Nanobody designs against ribonuclease HI

The target is ribonuclease HI, an enzyme that cleaves the RNA strand of RNA–DNA hybrids. The site is a strand and a neighboring helix, which together offer exposed backbone, hydrophobic side chains and several glutamates.

Target sequence: MSKYIAYTDGGCQNTSVYGEGGSAYLIIHKREVVKTASKGFLYTTSNRMEMLAIISAVCSVPEGSDLIVYSDSKYAINVFSGIWKPKKNRDLIIKYNERVKTLSSVYFRWIKGHNGDKYNELVDSMCTNSINEIVQLHNLPNDRFKKVKVQLSFKFN

Starting nanobody sequence: QVQLVESGGGPVEAGGSLRLSCAASGRTFRTFNMAWFRQAPGKEREFLSVLWLNVGITSIADSVKGRFTMSRDPAKITVYLQMNGLKPEDTAVYYCAAPRYNRYTDFRSPSGYNDWGQGTQVTVSS

The two are predicted to dock like this:
Amino acid sequence: MSKYIAYTDGGCQNTSVYGEGGSAYLIIHKREVVKTASKGFLYTTSNRMEMLAIISAVCSVPEGSDLIVYSDSKYAINVFSGIWKPKKNRDLIIKYNERVKTLSSVYFRWIKGHNGDKYNELVDSMCTNSINEIVQLHNLPNDRFKKVKVQLSFKFN
Amino acid sequence: QVQLVESGGGPVEAGGSLRLSCAASGRTFRTFNMAWFRQAPGKEREFLSVLWLNVGITSIADSVKGRFTMSRDPAKITVYLQMNGLKPEDTAVYYCAAPRYNRYTDFRSPSGYNDWGQGTQVTVSS
Repeated sequence: MSKYIAYTDGGCQNTSVYGEGGSAYLIIHKREVVKTASKGFLYTTSNRMEMLAIISAVCSVPEGSDLIVYSDSKYAINVFSGIWKPKKNRDLIIKYNERVKTLSSVYFRWIKGHNGDKYNELVDSMCTNSINEIVQLHNLPNDRFKKVKVQLSFKFN
Repeated sequence: QVQLVESGGGPVEAGGSLRLSCAASGRTFRTFNMAWFRQAPGKEREFLSVLWLNVGITSIADSVKGRFTMSRDPAKITVYLQMNGLKPEDTAVYYCAAPRYNRYTDFRSPSGYNDWGQGTQVTVSS
């Protein structure tokens, strides 16, 4: 009756000193994409972006719904399923647990990233676009990436 | 900028069918979605359908689901709207639209689209 499917994605430029990341989801109801959303962030992590995408998807469906969530983040799935109990990201865990209580069910399905699934490809494109948007919005410099000392390793080869 | 040109409108009797075409041309082909809207006299533009070109996924408005289908020519930047079981209430100017760049959110709102065709009139008689 109120059955929904979400595809979610989150990511971050781990080598950028600005930590730009993106979080995206889409919602399917009765075989139609009914909602898409994405947002860019600074000073974040991939795990936080994956978790936020799931939370946002849970918040986007009516109370009492049955929801299936597709994610390629074993971290987010295991944390929200209660299998892992990390010290970090407790604020997001609390938010998820509060919101998920309003749904009839939430069921996670892990998917391998870049597996040819069209919905996963769409949400991946949304996530990448939101990162590009936050870079442009803040005029982040092209030389924002952390430098590494690679010359020592090349001398031994 | 992309230029959009609709064609295939015209008069049709109730119960009939039409296929609208929207050809895209211009220097930029980085549009990730294209959409169909319509505007009846005195009303706001109404979302009908969207197609995300990069993945071939479509979504269609509830008001026309089962009657209208959106598709594309895989060899061109051309999208179609197949309209079956037409009713007098479908009388409107039909527009195709595209965002300038990388637009994924708020796909049902006209404000999400930067480039619009001139429109093609569809008139459904009783």

Numbering is sequential along each chain rather than by an antibody scheme. All structures and changes in binding here come from computation, not experiment. At the start, the binder's CDR2 gathers around target Leu122, its CDR3 spans strand and helix, and its framework meets target Glu32. Each design makes replacements in the running best, initially this nanobody.

1. V55T and I57V in CDR2, with F107Y in CDR3, are predicted to weaken binding greatly. Binder Val55 and Ile57 originally cover target Leu122 and its neighbors, while binder Phe107 lies along target Val33 to Thr36. The variant has no reliable placement. Added hydroxyls and a shorter side chain may spoil this packing.

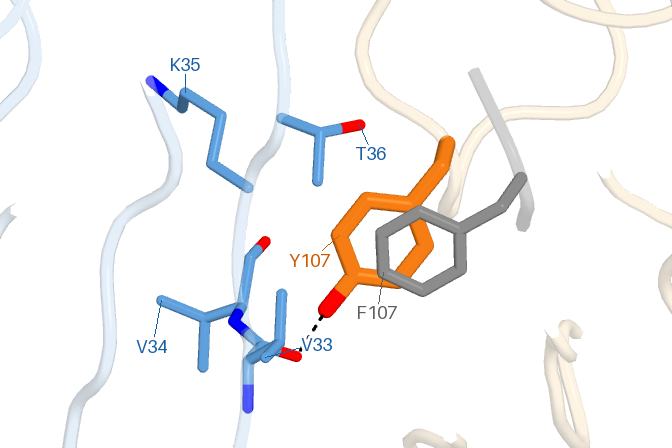
F107Y beside target Val33 to Thr36, with the old side chain gray, the new one orange and target residues blue. Here and below, any dashes link polar atoms that lie close in one sampled model; a bond that most other predictions lack is treated as absent in the text.

2. With W52V in CDR2 and N102L in CDR3, the design is far less likely to bind, by the model. Binder Trp52 rests against target Val33, Thr36 and Leu122, and binder Asn102 hydrogen-bonds to target Asn129. Valine lacks the ring's reach and leucine the polar amide, which may be why no dependable complex emerges.

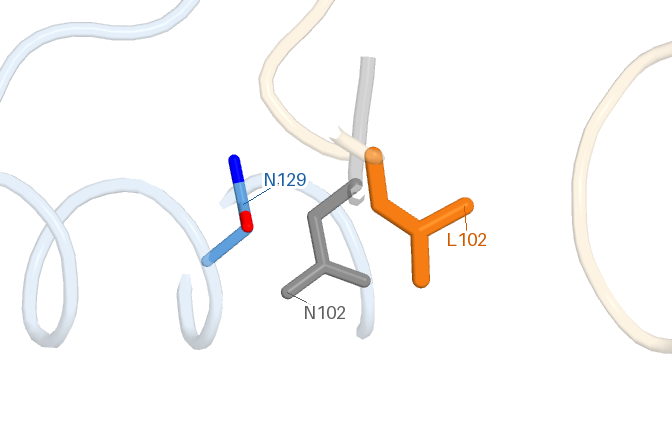
Overlay of N102L beside target Asn129.

3. T31I in CDR1 and Y104E in CDR3 come out ahead in the prediction, giving a new running best. Binder position 31 makes no steady contact either way. Tyr104 leans on the target helix and bonds through its backbone to target Thr36; Glu104 instead meets target Ala37 and Ser38. Binder Phe32 now reaches target Leu122 and Met126, perhaps using the vacated space, and binder Ser59 settles against target Val33.

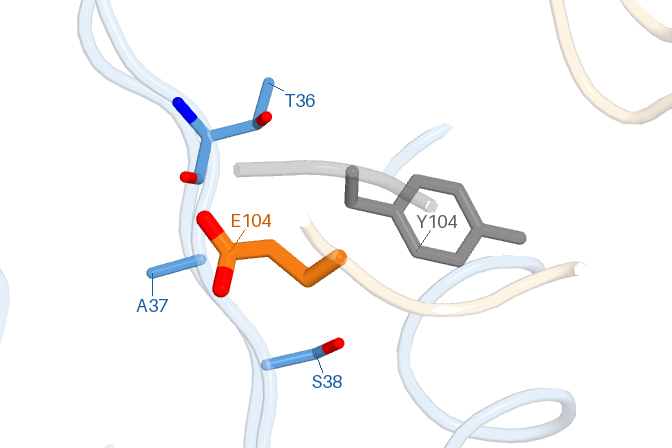
Overlay of Y104E with target Thr36, Ala37 and Ser38.

4. R30S in CDR1, with N102R and R103G in CDR3, is expected to enhance affinity, and all are carried forward. Binder position 30 has no steady contact, Arg102 only grazes target Glu133, and Gly103 gives up the old arginine's packing and backbone hydrogen bond there. The contacts do not explain the gain, though glycine may let the loop bend more easily.

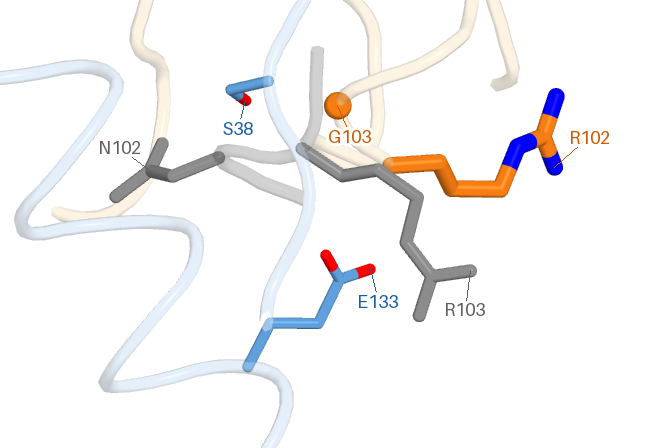
Overlay of N102R and R103G with target Ser38 and Glu133.

5. The CDR3 replacements R102H, G103Y and R108D are predicted to be strongly deleterious. The outgoing residues only brush the target: Arg102 at Glu133, Gly103 at Ser38 and Glu133, and Arg108 at Val33 and Val34. The variant cannot be placed with confidence. Crowding at position 103 or lost positive charge could contribute.

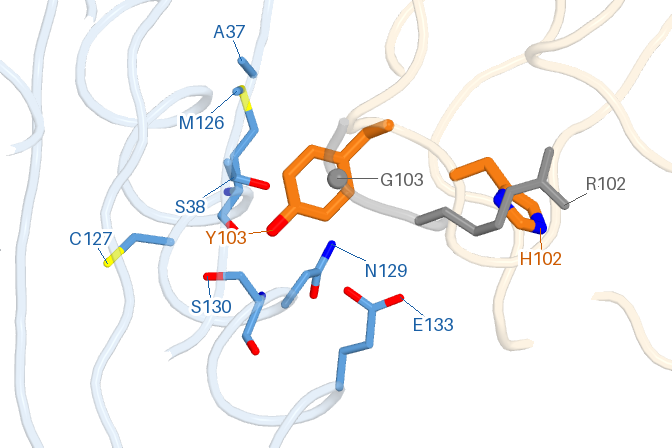
Overlay of G103Y and R102H near target Ser38, Asn129 and Glu133.

6. Combining W52D with Y101H and G103Q in CDR3 is expected to reduce affinity sharply. In the running best, binder Tyr101 hydrogen-bonds to target Ser38 and rests on target Asn129. The new binding geometry is uncertain, but putting a charged aspartate where tryptophan covers target Val33 and Leu122 is plausibly costly.

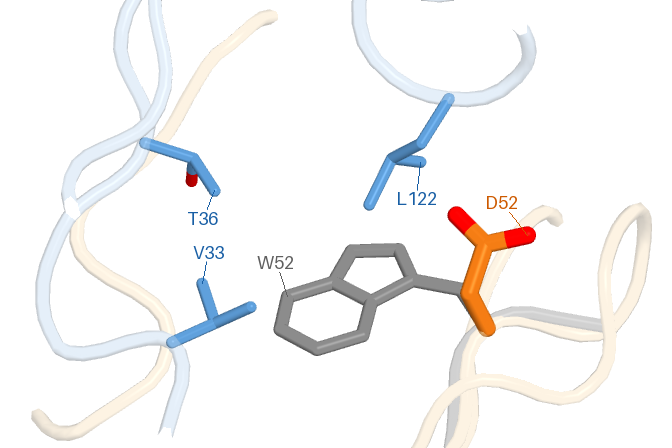
Overlay of W52D with target Val33, Thr36 and Leu122.

7. F32N, S59K and F107W, one in each CDR, come out far behind in the prediction. Binder Phe32 covers target Leu122, Ser125 and Met126, binder Ser59 bonds to the backbone of target Val33, and binder Phe107 lines the strand. No convincing complex remains. Lost hydrophobic cover or excess bulk along the strand might be responsible.

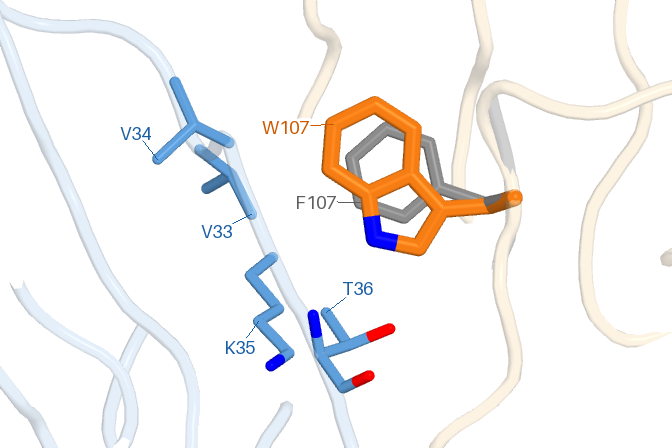
Overlay of F107W along target Val33 to Thr36.

8. Y101E, G103K and E104R make the nanobody less likely to bind, by the model. Binder Arg104 gains a salt bridge to target Glu133, and binder Arg102 packs there too. However, Glu101 loses the tyrosine's hold on target Ser38 and Asn129, and Lys103 finds no steady partner. The new charge pair apparently cannot offset the other changes.

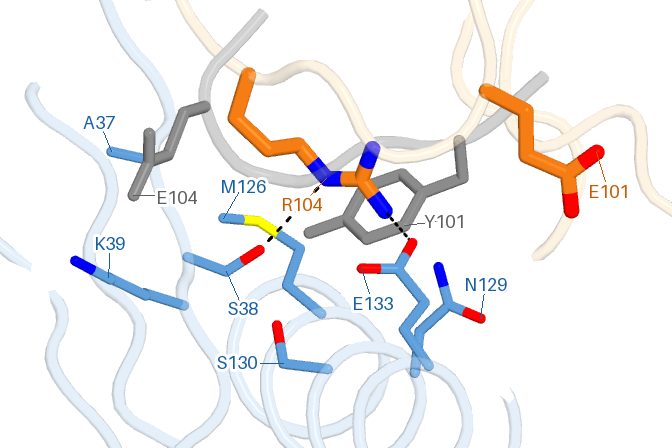
E104R and Y101E near target Ser38, Asn129 and Glu133.

9. The CDR2 pair W52T and T58Y is predicted to weaken binding severely. Binder Thr58 only skims target Glu32, whereas Trp52 bridges the target's strand and helix. The variant has no trustworthy placement. Losing that bridge seems the likelier cause, although the tyrosine's effect is not isolated.

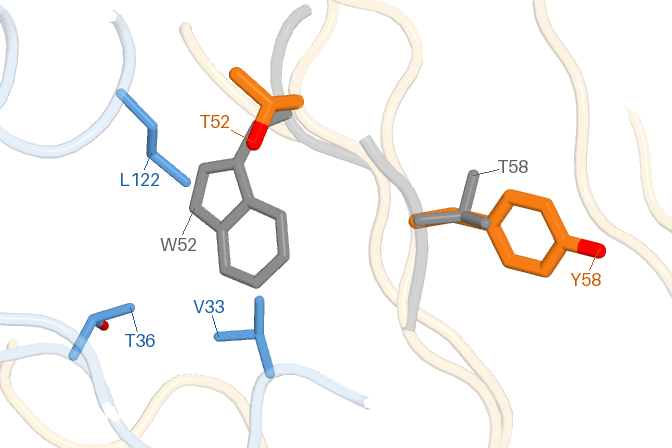
Overlay of W52T and T58Y with target Val33, Thr36 and Leu122.

10. R102N and G103R, which restore the starting residues, come out behind in the prediction. Contacts are faint before and after: Asn102 brushes target Met126, Asn129 and Glu133, and Arg103 brushes only the last. Since binder Ser30 stays, the comparison supports the Arg102–Gly103 pair as a contributor in design 4.

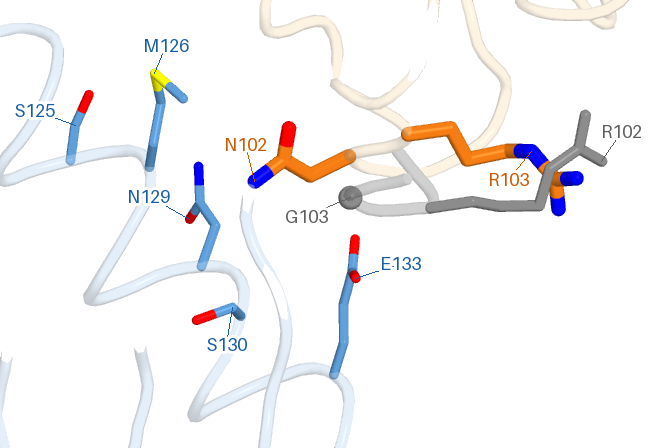
Overlay of R102N and G103R near target Met126, Asn129 and Glu133.

11. N33D in CDR1 and Y101F in CDR3 are predicted to strengthen binding, and this becomes the running best. Binder position 33 has no steady contact in either form. Phe101 lies against target Glu133, leaving the tyrosine's contacts with target Ser38 and Asn129. In this complex binder Gly103 bonds backbone to backbone with target Ser38, possibly because removing the hydroxyl lets the loop resettle.

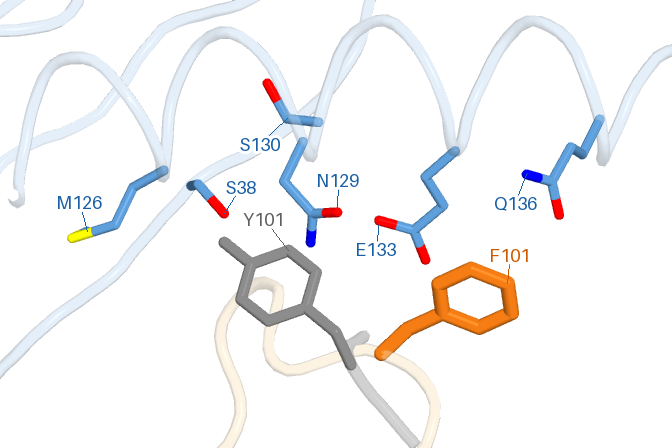
Y101F near target Ser38, Asn129, Glu133 and Gln136.

12. For F101Y, G103R and E104Y, the prediction is a large drop in affinity. Tyr101 keeps only a light touch on target Glu133. The backbone bond to target Ser38 passes from Gly103 to Tyr104, which also meets target Lys39, while binder Arg108 loses its hydrogen bond to the backbone of target Val34. The larger side chains may seat the loop less well.

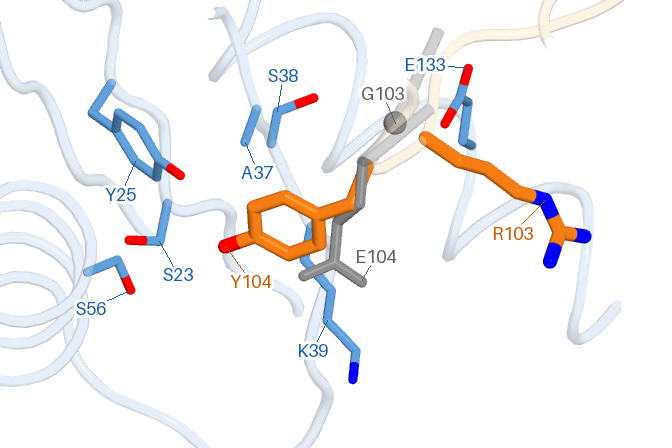
G103R and E104Y near target Ala37, Ser38, Lys39 and Glu133.

13. F32T, F101S and E104D are predicted to be about neutral, so the running best stands. Thr32 gives up the ring's helix packing and only grazes target Asn129. Ser101 trades packing for a hydrogen bond to target Glu133, and Asp104 sits more firmly on target Ala37 than glutamate does. Gains and losses may cancel.

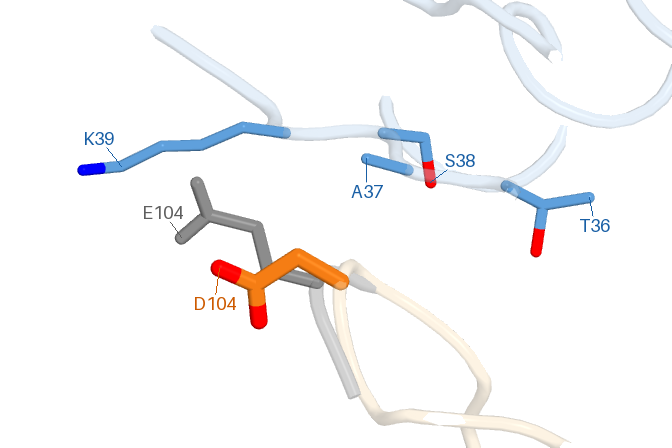
E104D beside target Thr36 to Lys39.

14. With F32W and the CDR2 replacement N54D, the design falls far behind in the prediction. Trp32 meets target Asn129 instead of Leu122, Ser125 and Met126, Asp54 loses the asparagine's hydrogen bond to target Ser125, and the binder shifts. The larger ring may not fit, or the new charge may be unwelcome near target Glu121.

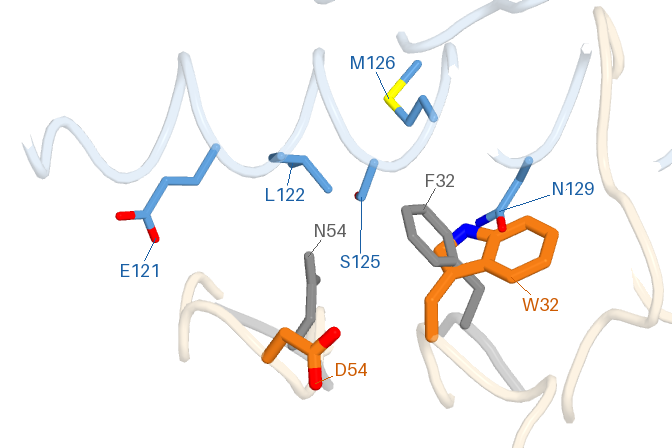
F32W and N54D near target Glu121, Leu122, Ser125, Met126 and Asn129.

15. W52V and R102L leave the design much less likely to bind, by the model. Binder Arg102 has only glancing contact with target Thr36, while Trp52 still covers target Val33, Thr36 and Leu122. As in the other designs lacking this tryptophan, no reliable complex forms, suggesting that its broad ring is an anchor.

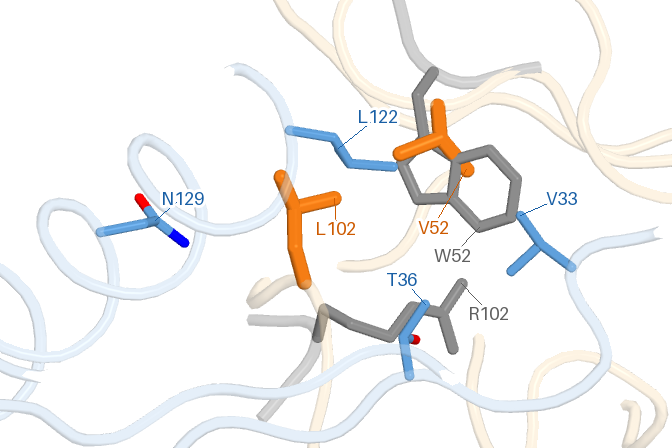
Overlay of W52V and R102L with target Val33, Thr36, Leu122 and Asn129.

16. I57V with G103R is expected to reduce affinity greatly. Val57 keeps the isoleucine's partners, target Lys118, Tyr119 and Leu122. Arg103 loses the glycine's backbone bond to target Ser38 and makes only loose contacts. That is the more visible loss, though valine may also fill its space less well.

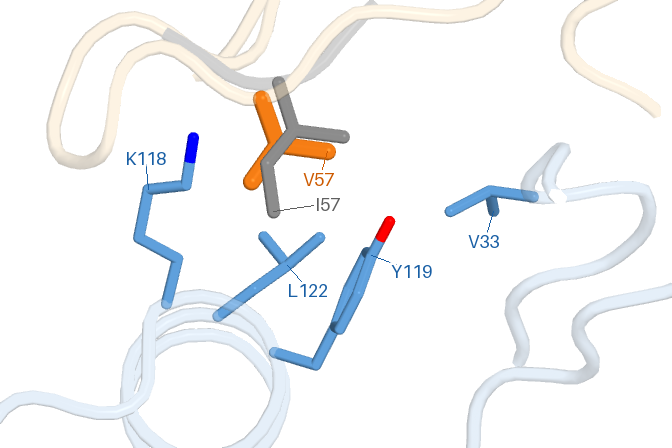
I57V with target Val33, Lys118, Tyr119 and Leu122.

17. Together, I57L and F107S are predicted to be highly deleterious. Leu57 retains the same helix contacts. Ser107 merely brushes target Thr36 where phenylalanine spans Val33 to Thr36, and binder Arg108 loses its bond to the backbone of target Val34. Removing the ring from the strand is the likelier explanation.

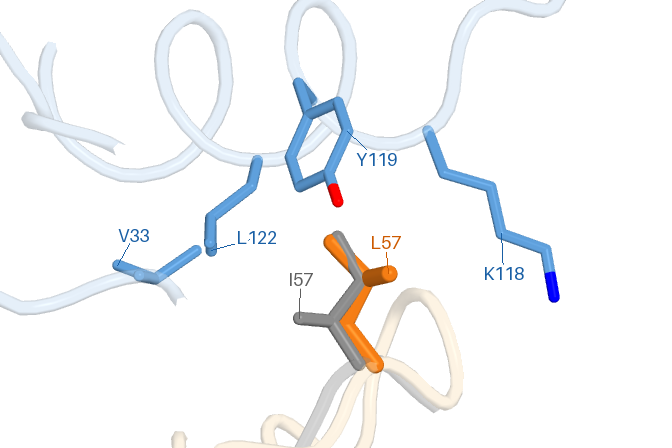
I57L with target Val33, Lys118, Tyr119 and Leu122.

18. P99V and S111D in CDR3 are predicted to be beneficial, and both are kept. Neither position has steady target contact before or after. Elsewhere, binder Arg100 gains hydrogen bonds to target Asn129 and Gln136, binder Phe101 reaches target Asn132, and binder Phe32 leaves target Leu122. The effect looks indirect, perhaps because removing proline frees the neighboring backbone.

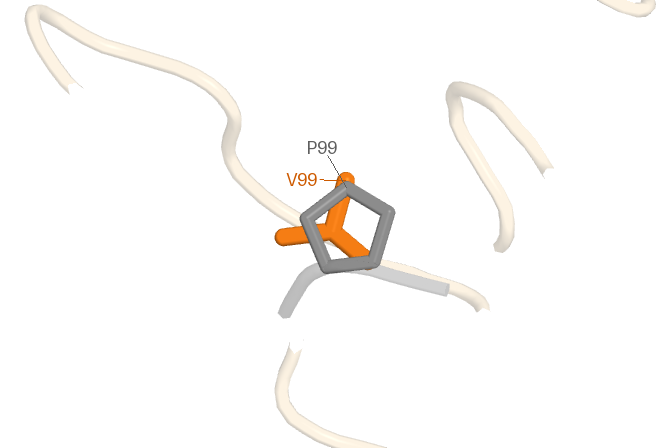
P99V, with no target residue close enough to be drawn.

Design 18 is the overall best, with a confidently modelled interface, and comes out far ahead of the start in the prediction. It carries R30S, T31I, N33D, P99V, Y101F, N102R, R103G, Y104E and S111D.

Final nanobody sequence: QVQLVESGGGPVEAGGSLRLSCAASGRTFSIFDMAWFRQAPGKEREFLSVLWLNVGITSIADSVKGRFTMSRDPAKITVYLQMNGLKPEDTAVYYCAAVRFRGETDFRSPDGYNDWGQGTQVTVSS

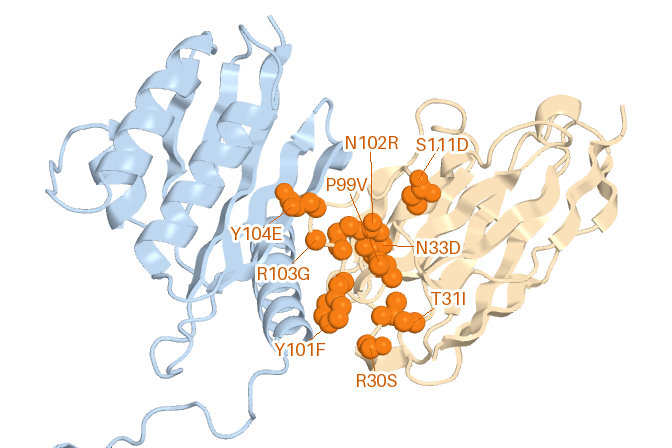
The whole final complex, with the target pale blue, the binder pale orange and side chains that differ from the start as orange spheres.

The predictions favor a hydrophobic core across the target's strand and helix, although every design combines replacements, so individual roles are inferred. Binder Trp52 bridges target Val33 and Leu122, aliphatic Val55 and Ile57 cover the helix, and Phe107 lines the strand. Polar binder residues surround them: Asn54 bonds to target Ser125, while Ser59, the Ile60 backbone and Lys65 engage target Glu32.

In CDR3, the predictions favor glycine at 103 between Arg102 and an acidic residue at 104. In the final model, the backbones of binder Gly103 and Glu104 pair with target Ser38, and those of binder Arg100 and Arg102 bond to target Asn129. Binder Phe32 and Phe101 add helix packing, though small polar residues there are tolerated together with Asp104. Positions without direct contact, such as 99 and 111, also appear able to tune the loop.

The predictions argue against shrinking Trp52, replacing Phe107, adding a side chain at 103, or combining a larger ring at 32 with a negative charge at 54. They favor preserving aromatic packing and backbone hydrogen bonds over rebuilding the loop around a salt bridge to target Glu133.